Nanobody variants against a ubiquitin-like domain-containing protein from Sapindales

The surface that the nanobody covers on this target, a ubiquitin-like domain-containing protein from Sapindales, is built around a helix rich in acidic residues. Beside the helix lie strand and loop segments that expose a mix of nonpolar and charged side chains. All structures and binding effects here are predicted by computation, and none is an experimental finding.

Target sequence: MMAMVHFAITGGEVIPEIEMPMFATILDLKETIEEILDVDVARQTLNFSNQVLTNDQTIGHLNLGPFAALGLVVTPLAGQPKFNILVKYINEEINIRVKETTLVVDLKRKLERRCGILTEKITLHRLSKEMEDDFPLSAYYVCEGSEVDMTTKIEPR

Starting nanobody: EVQLVESGGGVVQPGGSLRLSCAASGFIFNKHAMYWYRQAAGIERELIASITRYGNTNYVDSVKGRFTISRDNSENTMYLQMNSLRAEDTGLYYCAARFFSRRLVKFIKYWGQGTLVTVSS

The predicted pose of the binder on its target:
Amino acid sequence: MMAMVHFAITGGEVIPEIEMPMFATILDLKETIEEILDVDVARQTLNFSNQVLTNDQTIGHLNLGPFAALGLVVTPLAGQPKFNILVKYINEEINIRVKETTLVVDLKRKLERRCGILTEKITLHRLSKEMEDDFPLSAYYVCEGSEVDMTTKIEPR
Amino acid sequence: EVQLVESGGGVVQPGGSLRLSCAASGFIFNKHAMYWYRQAAGIERELIASITRYGNTNYVDSVKGRFTISRDNSENTMYLQMNSLRAEDTGLYYCAARFFSRRLVKFIKYWGQGTLVTVSS
């Protein structure tokens, strides 16, 4: 007998799929989301069927069907502070300061200035999702201490 | 390497008590949710209790009020206190640790080898 429930977390450009015990609470789920996405529990609001979920509800009582999804809304950081992220490239880690509203293309420009790789040759991924230039970092749940993977495009022949 | 070693199983009469331990090594224990499963002969493993990295606990109804999951992060050990044991609690008890793999973008579990609990008169 399987007591685990499978569903997706929607709302951003990264859509993780999560498995939780049927008896787990929404608070337990928010803690799991924090582990995956680095988004503090206090910033998370979860929705299902147009209703805000409360922390003491259980996953099992939601009666989730196959292919279920829960909506995540993240409260923006007050004052739009700069914070540090870790960009991973080959054997290097680059600590760089950003705001959650920084555009992906502007992060690429900062990396060009830091490491000399042309902006158009930089590809960034957050949790295996390629980051698109005209989105803010918050669309990929980039927070204080988040990891972003960098690769370079191979020149055409 | 991740290692989970269960102990504390044995033979006990109905109504008795046992305390299971799961000694963990090879990872940062206090960063992971931990689980107890049990497996009766001829059926699939059943999740019975969980404890989050923050200490929040959950139980299936069949053990709620009788079993208590706990963790000691300083000893890298999870426990299951089993009281008021019944014949249907007989089975192989496994601990598991849940990890998020950023490479696979999914949770995976590591398992111990199990410890046998037999409840018989």
């Amino acid at each position: 007998m399987m007591a685990m429930v499978h569903f997706a977390i929607t709302g951003g450009e990264v859509i993780p799929e999560i498995e939780m015990p049927m008896f787990a609470t929404i608070l337990d789920l928010k803690e799991t989301i924090e582990e995956i996405l680095d988004v503090d529990v206090a910033r998370q609001t979860l929705n299902f069927s147009n209703q805000v979920l409360t922390n003491d509800q259980t996953i099992g009582h939601l009666n989730l069907g196959p292919f279920a999804a829960l909506g995540l809304v993240v409260t923006p950081l007050a004052g739009q502070p700069k914070f540090n992220i870790l960009v991973k490239y080959i054997n290097e880690e680059i600590n760089i300061r950003v705001k959650e509203t920084t555009l992906v293309v502007d992060l690429k420009r900062k990396l060009e200035r830091r490491c000399g790789i042309l902006t158009e040759k930089i590809t960034l991924h957050r949790l295996s999702k390629e980051m698109e230039d005209d989105f803010p970092l918050s669309a990929y749940y980039v927070c204080e201490g988040s990891e972003v993977d960098m690769t370079t495009k191979i020149e055409p022949r | 390497e991740v290692q989970l070693v269960e102990s504390g199983g044995g033979v006990v009469q109905p109504g008795g008590s046992l305390r299971l331990s799961c000694a963990a090594s090879g990872f940062i224990f206090n960063k992971h949710a931990m689980y107890w499963y049990r497996q009766a002969a001829g059926i699939e493993r059943e999740l019975i209790a969980s404890i989050t990295r923050y200490g929040n606990t959950n139980y299936v109804d069949s053990v709620k009020g009788r079993f208590t999951i706990s963790r000691d992060n300083s000893e890298n050990t999870m426990y299951l206190q089993m009281n008021s044991l019944r014949a249907e609690d007989t089975g192989l008890y496994y601990c598991a640790a849940r990890f998020f793999s950023r490479r696979l973008v999914k949770f995976i579990k590591y398992w111990g080898q199990g410890t046998l609990v037999t409840v018989s008169s």

Residues are numbered sequentially along each chain, without an antibody numbering scheme. In the starting model, the binder's CDR2 meets the target helix at Asp28, Glu31 and Glu34, while CDR3 covers target Thr32 and Ile36 and reaches Asp38 and Leu127. Binder framework residues Leu47 and Val60 rest against target Phe23. This design is the first baseline, and each candidate is made from, and compared with, the best design so far.

The first candidate is K31Y in CDR1, where the binder's lysine only grazes target Glu35. With K31Y, the modelled complex seems more loosely bound, and the baseline stays. The tyrosine cannot be placed with confidence, so there are no reliable contacts to explain the decline.

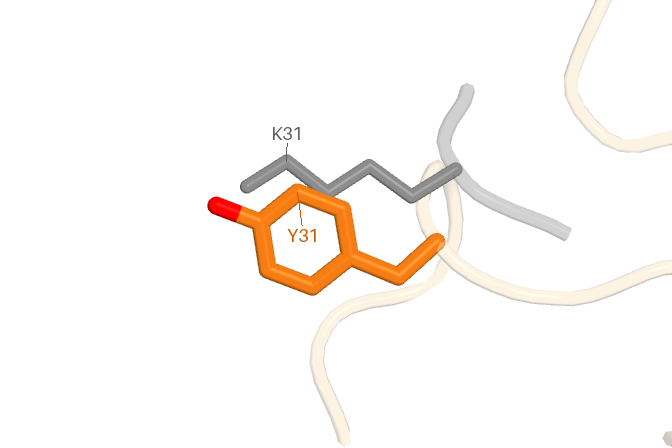
Close-up of K31Y, with the old side chain in gray and the new one in orange; target residues, blue in other close-ups, are too distant to be drawn. Only one of the repeated predictions is pictured each time, with dashes for its possible hydrogen bonds; the text follows the consensus of the predictions, so the two can differ.

N56R changes a CDR2 asparagine that hydrogen-bonds to target Glu31. With this substitution, the predicted hold of the binder on the target tightens. Arg56 forms salt bridges with target Asp28 and Glu31 and lies against Leu27. A long, positively charged side chain can span acidic residues a helical turn apart, which plausibly helps in this background. N56R joins the baseline.

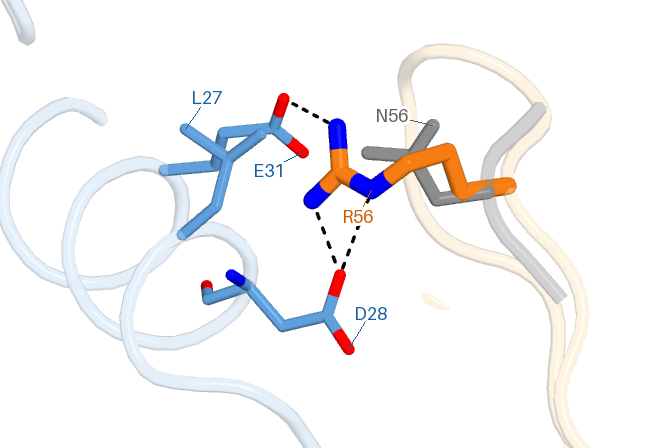
N56R with target Leu27, Asp28 and Glu31.

R56Q puts a neutral amide in place of that arginine, which contacts target Leu27, Asp28 and Glu31. The binder is now predicted to bind the target far less readily, and Arg56 is kept. No dependable pose emerges for the glutamine. Losing the charge may contribute, but the starting asparagine is also neutral, so charge alone is a doubtful explanation for so large a drop.

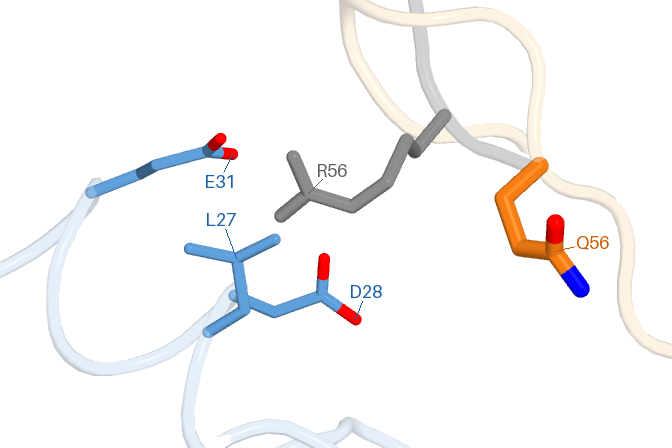
R56Q with target Leu27, Asp28 and Glu31.

Also in CDR2, binder Arg53 makes marginal contact with target Glu35. The R53Y variant probably binds the target worse, according to the prediction, and is set aside. Tyr53 finds no lasting contact, although binder Arg98 gains a salt bridge to Glu35. A positive charge near the acidic helix may be useful even without a close partner.

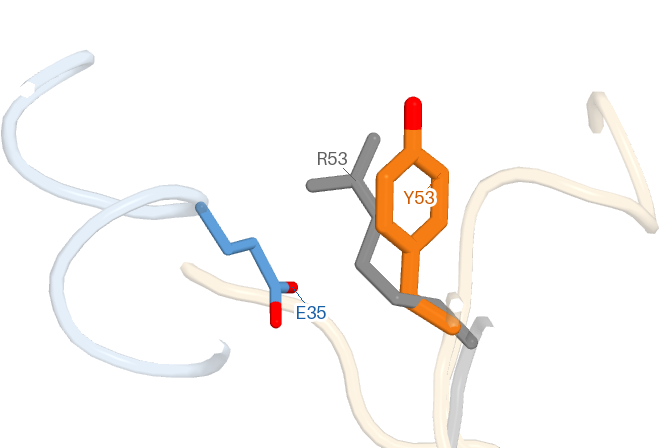
R53Y beside target Glu35.

Binder Phe107, in CDR3, sits against target Ile18, Thr32 and Ile36. Introducing F107A gives a decline in computed binding, so the phenylalanine stays. The backbones of binder Ala107 and Val105 now hydrogen-bond to the backbone of target Glu17, and binder Arg98 gains packing against Thr32 and a salt bridge to Glu35. These additions apparently do not make up for a ring that covers nonpolar surface between strand and helix.

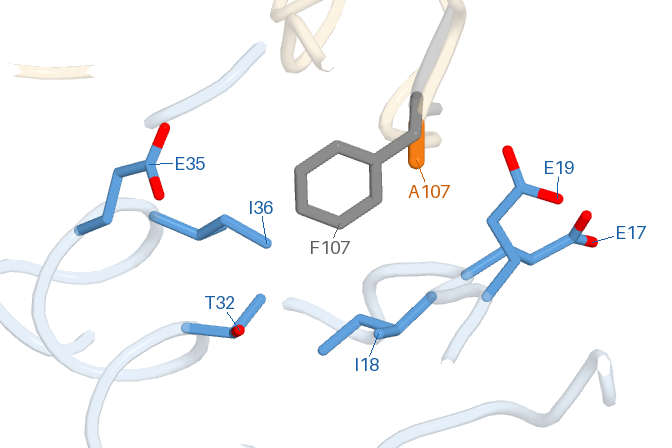
F107A among target Glu17, Ile18, Glu19, Thr32, Glu35 and Ile36.

K109Y replaces a CDR3 lysine that just brushes target Met4 and Glu19. Predicted binding after K109Y is stronger. Tyr109 touches the same residues just as lightly, while binder Arg98 gains a salt bridge to target Glu35. That bridge also appears in the less favorable R53Y and F107A candidates, so the contacts do not clearly account for the gain. The baseline now carries N56R and K109Y.

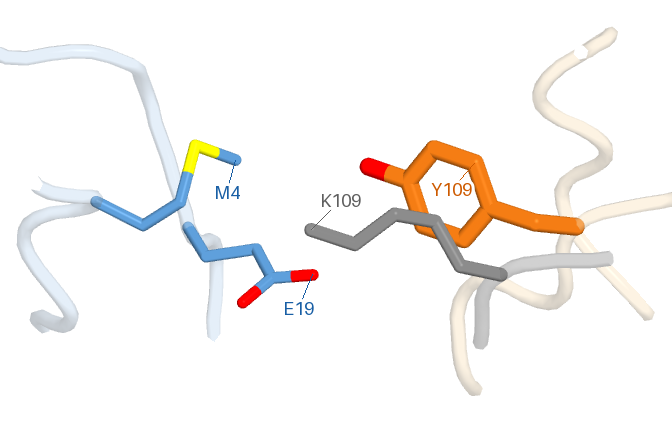
K109Y with target Met4 and Glu19.

In CDR2, binder Asn58 lies against target Phe23 and hydrogen-bonds to Asp28. With N58K, the binder's modelled hold on the target loosens, and the substitution is dropped. Lys58 keeps the Phe23 contact but loses the hydrogen bond and forms no salt bridge in its place. The short amide seems to fit a geometry that lysine cannot match, even with a charge complementary to the aspartate.

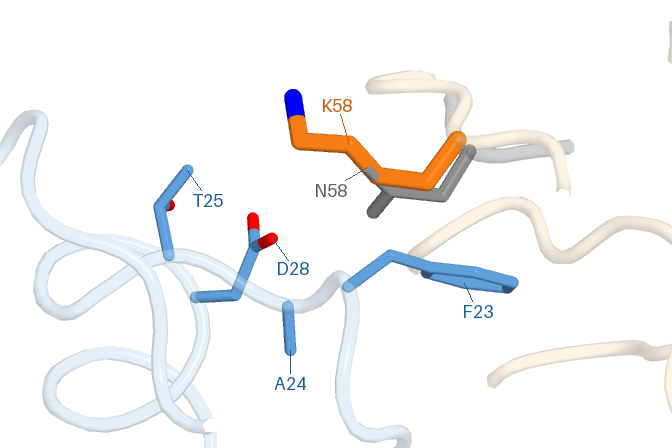
N58K with target Phe23, Ala24, Thr25 and Asp28.

A33V enlarges a CDR1 alanine that has no persistent contact with the target. The binder is now predicted to bind far more readily. Val33 has no persistent contact either, but binder Tyr109 settles against target Glu19. The effect is presumably indirect: the branched side chain may fill space within the nanobody and steady its binding loops, though the contacts do not establish this. A33V is carried forward with N56R and K109Y.

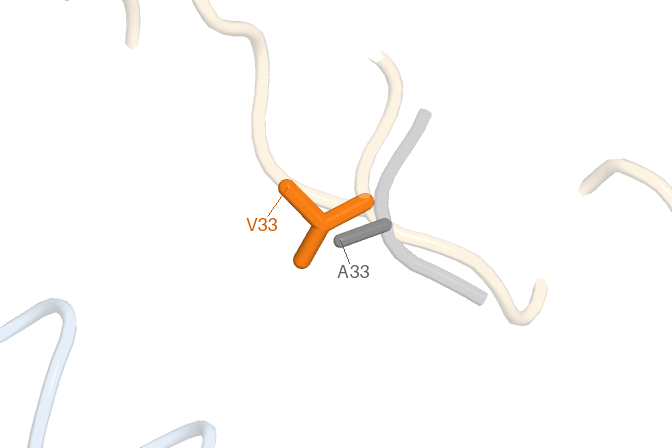
A33V, with no target residue near enough to be drawn.

Binder Phe100, in CDR3, rests on target Ile36. The F100L variant is expected to bind the target worse, leaving the baseline as it is. Leu100 touches target Glu35 as well as Ile36, and binder Arg53 also comes against Glu35. However, binder Arg102 loses its packing on target Leu127, and binder Phe107 parts from target Ile18. The aromatic ring may therefore help position the rest of CDR3.

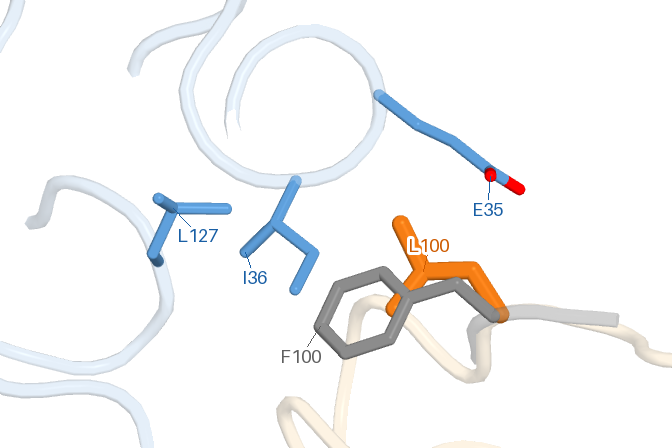
F100L with target Glu35, Ile36 and Leu127.

R56N returns the starting asparagine to the position where arginine touches target Leu27 and pairs with Asp28 and Glu31. Introducing it gives no appreciable shift in predicted binding, and the baseline retains Arg56. Asn56 makes only its hydrogen bond to Glu31, and binder Phe107 loses contact with target Ile18. The earlier advantage of arginine seems to depend on context, and its salt bridges may matter less once the binder has Val33 and Tyr109.

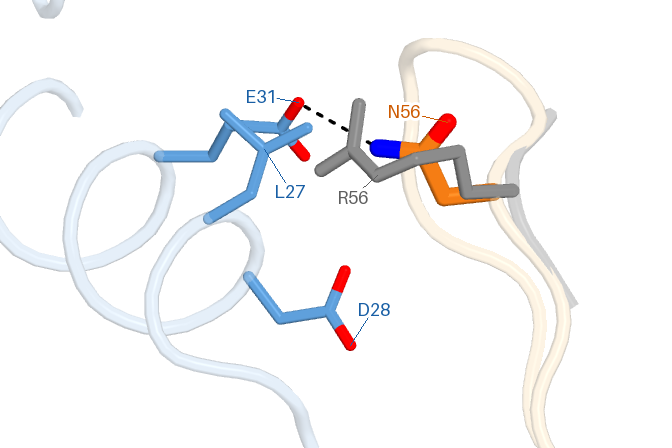
R56N with target Leu27, Asp28 and Glu31.

Y109K is another reversion, removing a tyrosine that in this baseline lies against target Met4 and Glu19 and hydrogen-bonds to the latter. Computed binding after Y109K is weaker, so the tyrosine remains. Lys109 forms a salt bridge with Glu19 but lacks the packing, and binder Arg102 loses its salt bridge to target Asp38. An ion pair here appears to be a poor trade for the broad face of the ring.

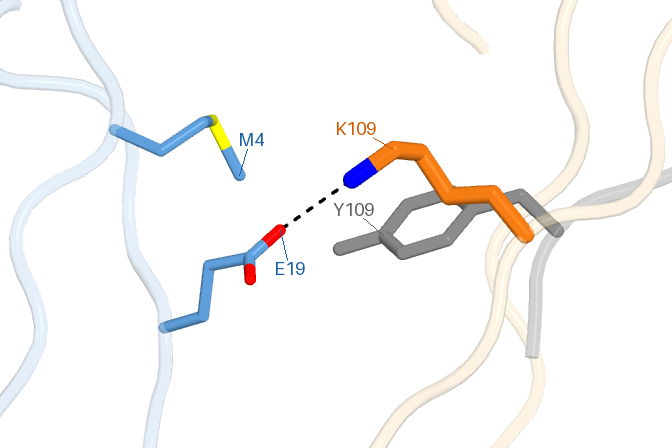
Y109K with target Met4 and Glu19.

Y109H puts a smaller ring where the tyrosine meets target Met4 and Glu19. With Y109H, the complex seems more loosely bound in the model, and the baseline is unchanged. His109 preserves the hydrogen bond to Glu19 without the packing. Elsewhere, binder Tyr35 reaches Met4 and binder Arg98 hydrogen-bonds to the Glu19 backbone. The result suggests that tyrosine supplies more than a hydrogen bond.

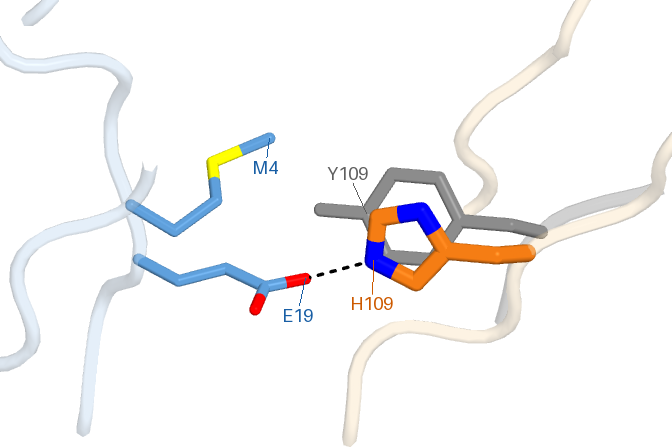
Y109H with target Met4 and Glu19.

Y109R exchanges the same tyrosine, over target Met4 and Glu19, for a long cationic side chain. The binder's predicted hold loosens, and Tyr109 again stays. Arg109 makes only glancing contact with Glu19. Lysine, histidine and arginine all fail to reproduce the tyrosine's packing in this background, which is a plausible common cause of their lower ranking.

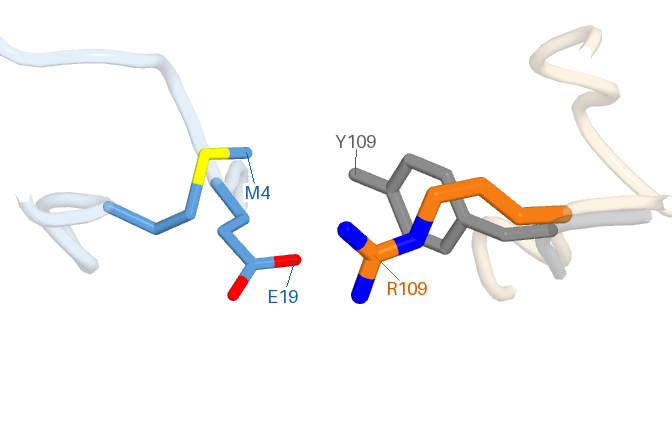
Y109R with target Met4 and Glu19.

R98S shortens a CDR3 arginine that lies along target Thr32, hydrogen-bonds to it and forms a salt bridge with Glu35. The binder is now expected to bind the target much less readily, and the candidate is set aside. Ser98 makes no stable contact, and binder Tyr109 loses both its packing and its hydrogen bond with target Glu19. Arg98 probably grips the helix while also supporting the neighboring contacts on the strand.

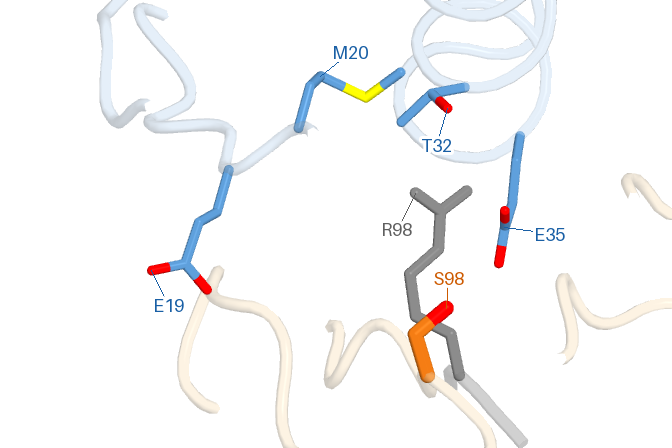
R98S with target Glu19, Met20, Thr32 and Glu35.

Binder Tyr59, in CDR2, only skims target Phe23. The Y59N variant is predicted to bind about equally well and is not carried forward. Asn59 is just as peripheral to Phe23, consistent with a side chain that contributes little to the interface.

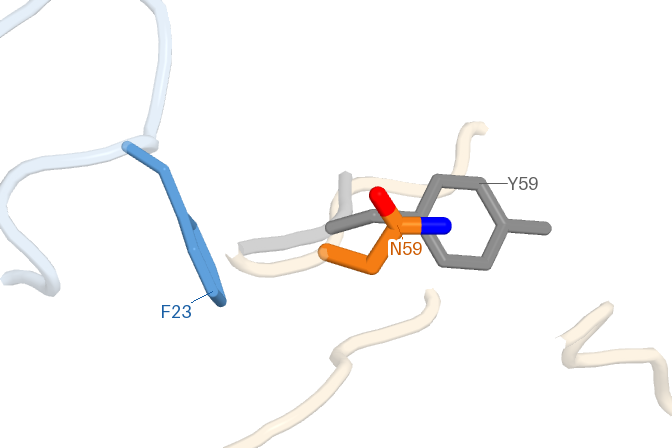
Y59N beside target Phe23.

Binder Tyr54, also in CDR2, leans on target Glu31 and hydrogen-bonds to Glu34. Introducing Y54K gives essentially no shift in modelled binding, so Tyr54 is retained. Lys54 keeps the contact with Glu31 and gives up the hydrogen bond. Either that bond is worth little, or a positive charge near the acidic helix offsets its loss.

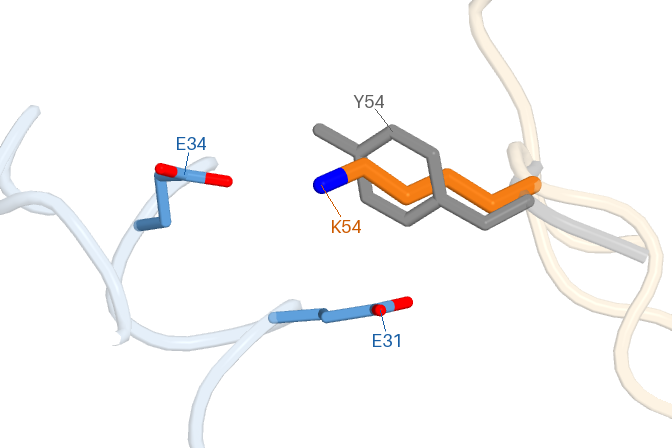
Y54K with target Glu31 and Glu34.

R98G removes the whole side chain with which binder Arg98 engages target Thr32 and Glu35. Predicted binding after R98G is far weaker, and the arginine stays. Like serine, Gly98 has no lasting contact with the target. Glycine may also loosen the loop, but the simplest inference from both candidates is that the position depends on the reach and charge that arginine provides.

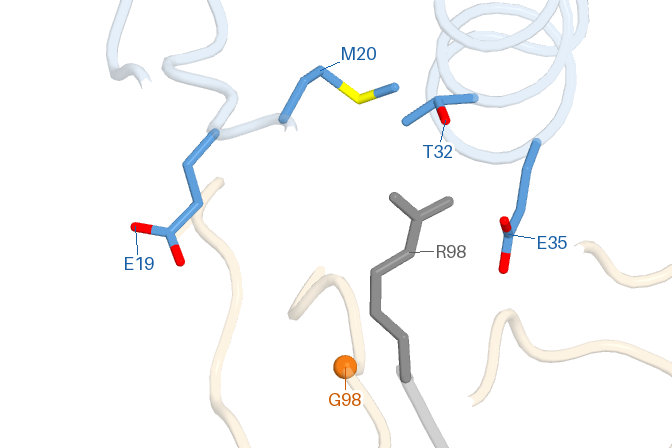
R98G with target Glu19, Met20, Thr32 and Glu35.

The best design overall carries A33V, N56R and K109Y. Its predicted binding is far better than that of the start, and its interface is modelled with confidence.

Final nanobody: EVQLVESGGGVVQPGGSLRLSCAASGFIFNKHVMYWYRQAAGIERELIASITRYGRTNYVDSVKGRFTISRDNSENTMYLQMNSLRAEDTGLYYCAARFFSRRLVKFIYYWGQGTLVTVSS

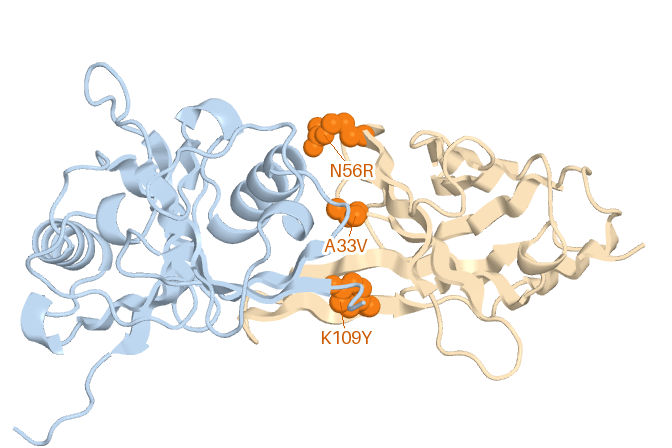
The whole final complex, with the target in pale blue, the binder in pale orange and the side chains that differ from the start as orange spheres.

Against this target, the predictions favor a binder that meets the acidic helix with well-placed positive and polar groups. The clearest case is binder Arg98, which reaches target Thr32 and Glu35. At binder position 58, an asparagine that hydrogen-bonds to target Asp28 is preferred to lysine, so added positive charge is not automatically helpful. Position 56 takes arginine, facing target Asp28 and Glu31, although asparagine does about as well in the final background. Binder positions 54 and 59 tolerate the substitutions tried.

The predictions also favor aromatic side chains in CDR3: Phe100 on target Ile36, Phe107 between target Ile18 and the helix, and Tyr109 over target Met4 and Glu19. Valine is strongly preferred to alanine at binder position 33, despite making no steady contact with the target. Binder Leu47 and Val60 cover target Phe23, and binder Arg102 pairs with target Asp38, but these positions are untested. The changes to avoid, by the same predictions, are small residues at binder position 98, glutamine at 56, smaller or charged replacements for the CDR3 rings tested, and tyrosine in place of the binder's peripheral Lys31 or Arg53.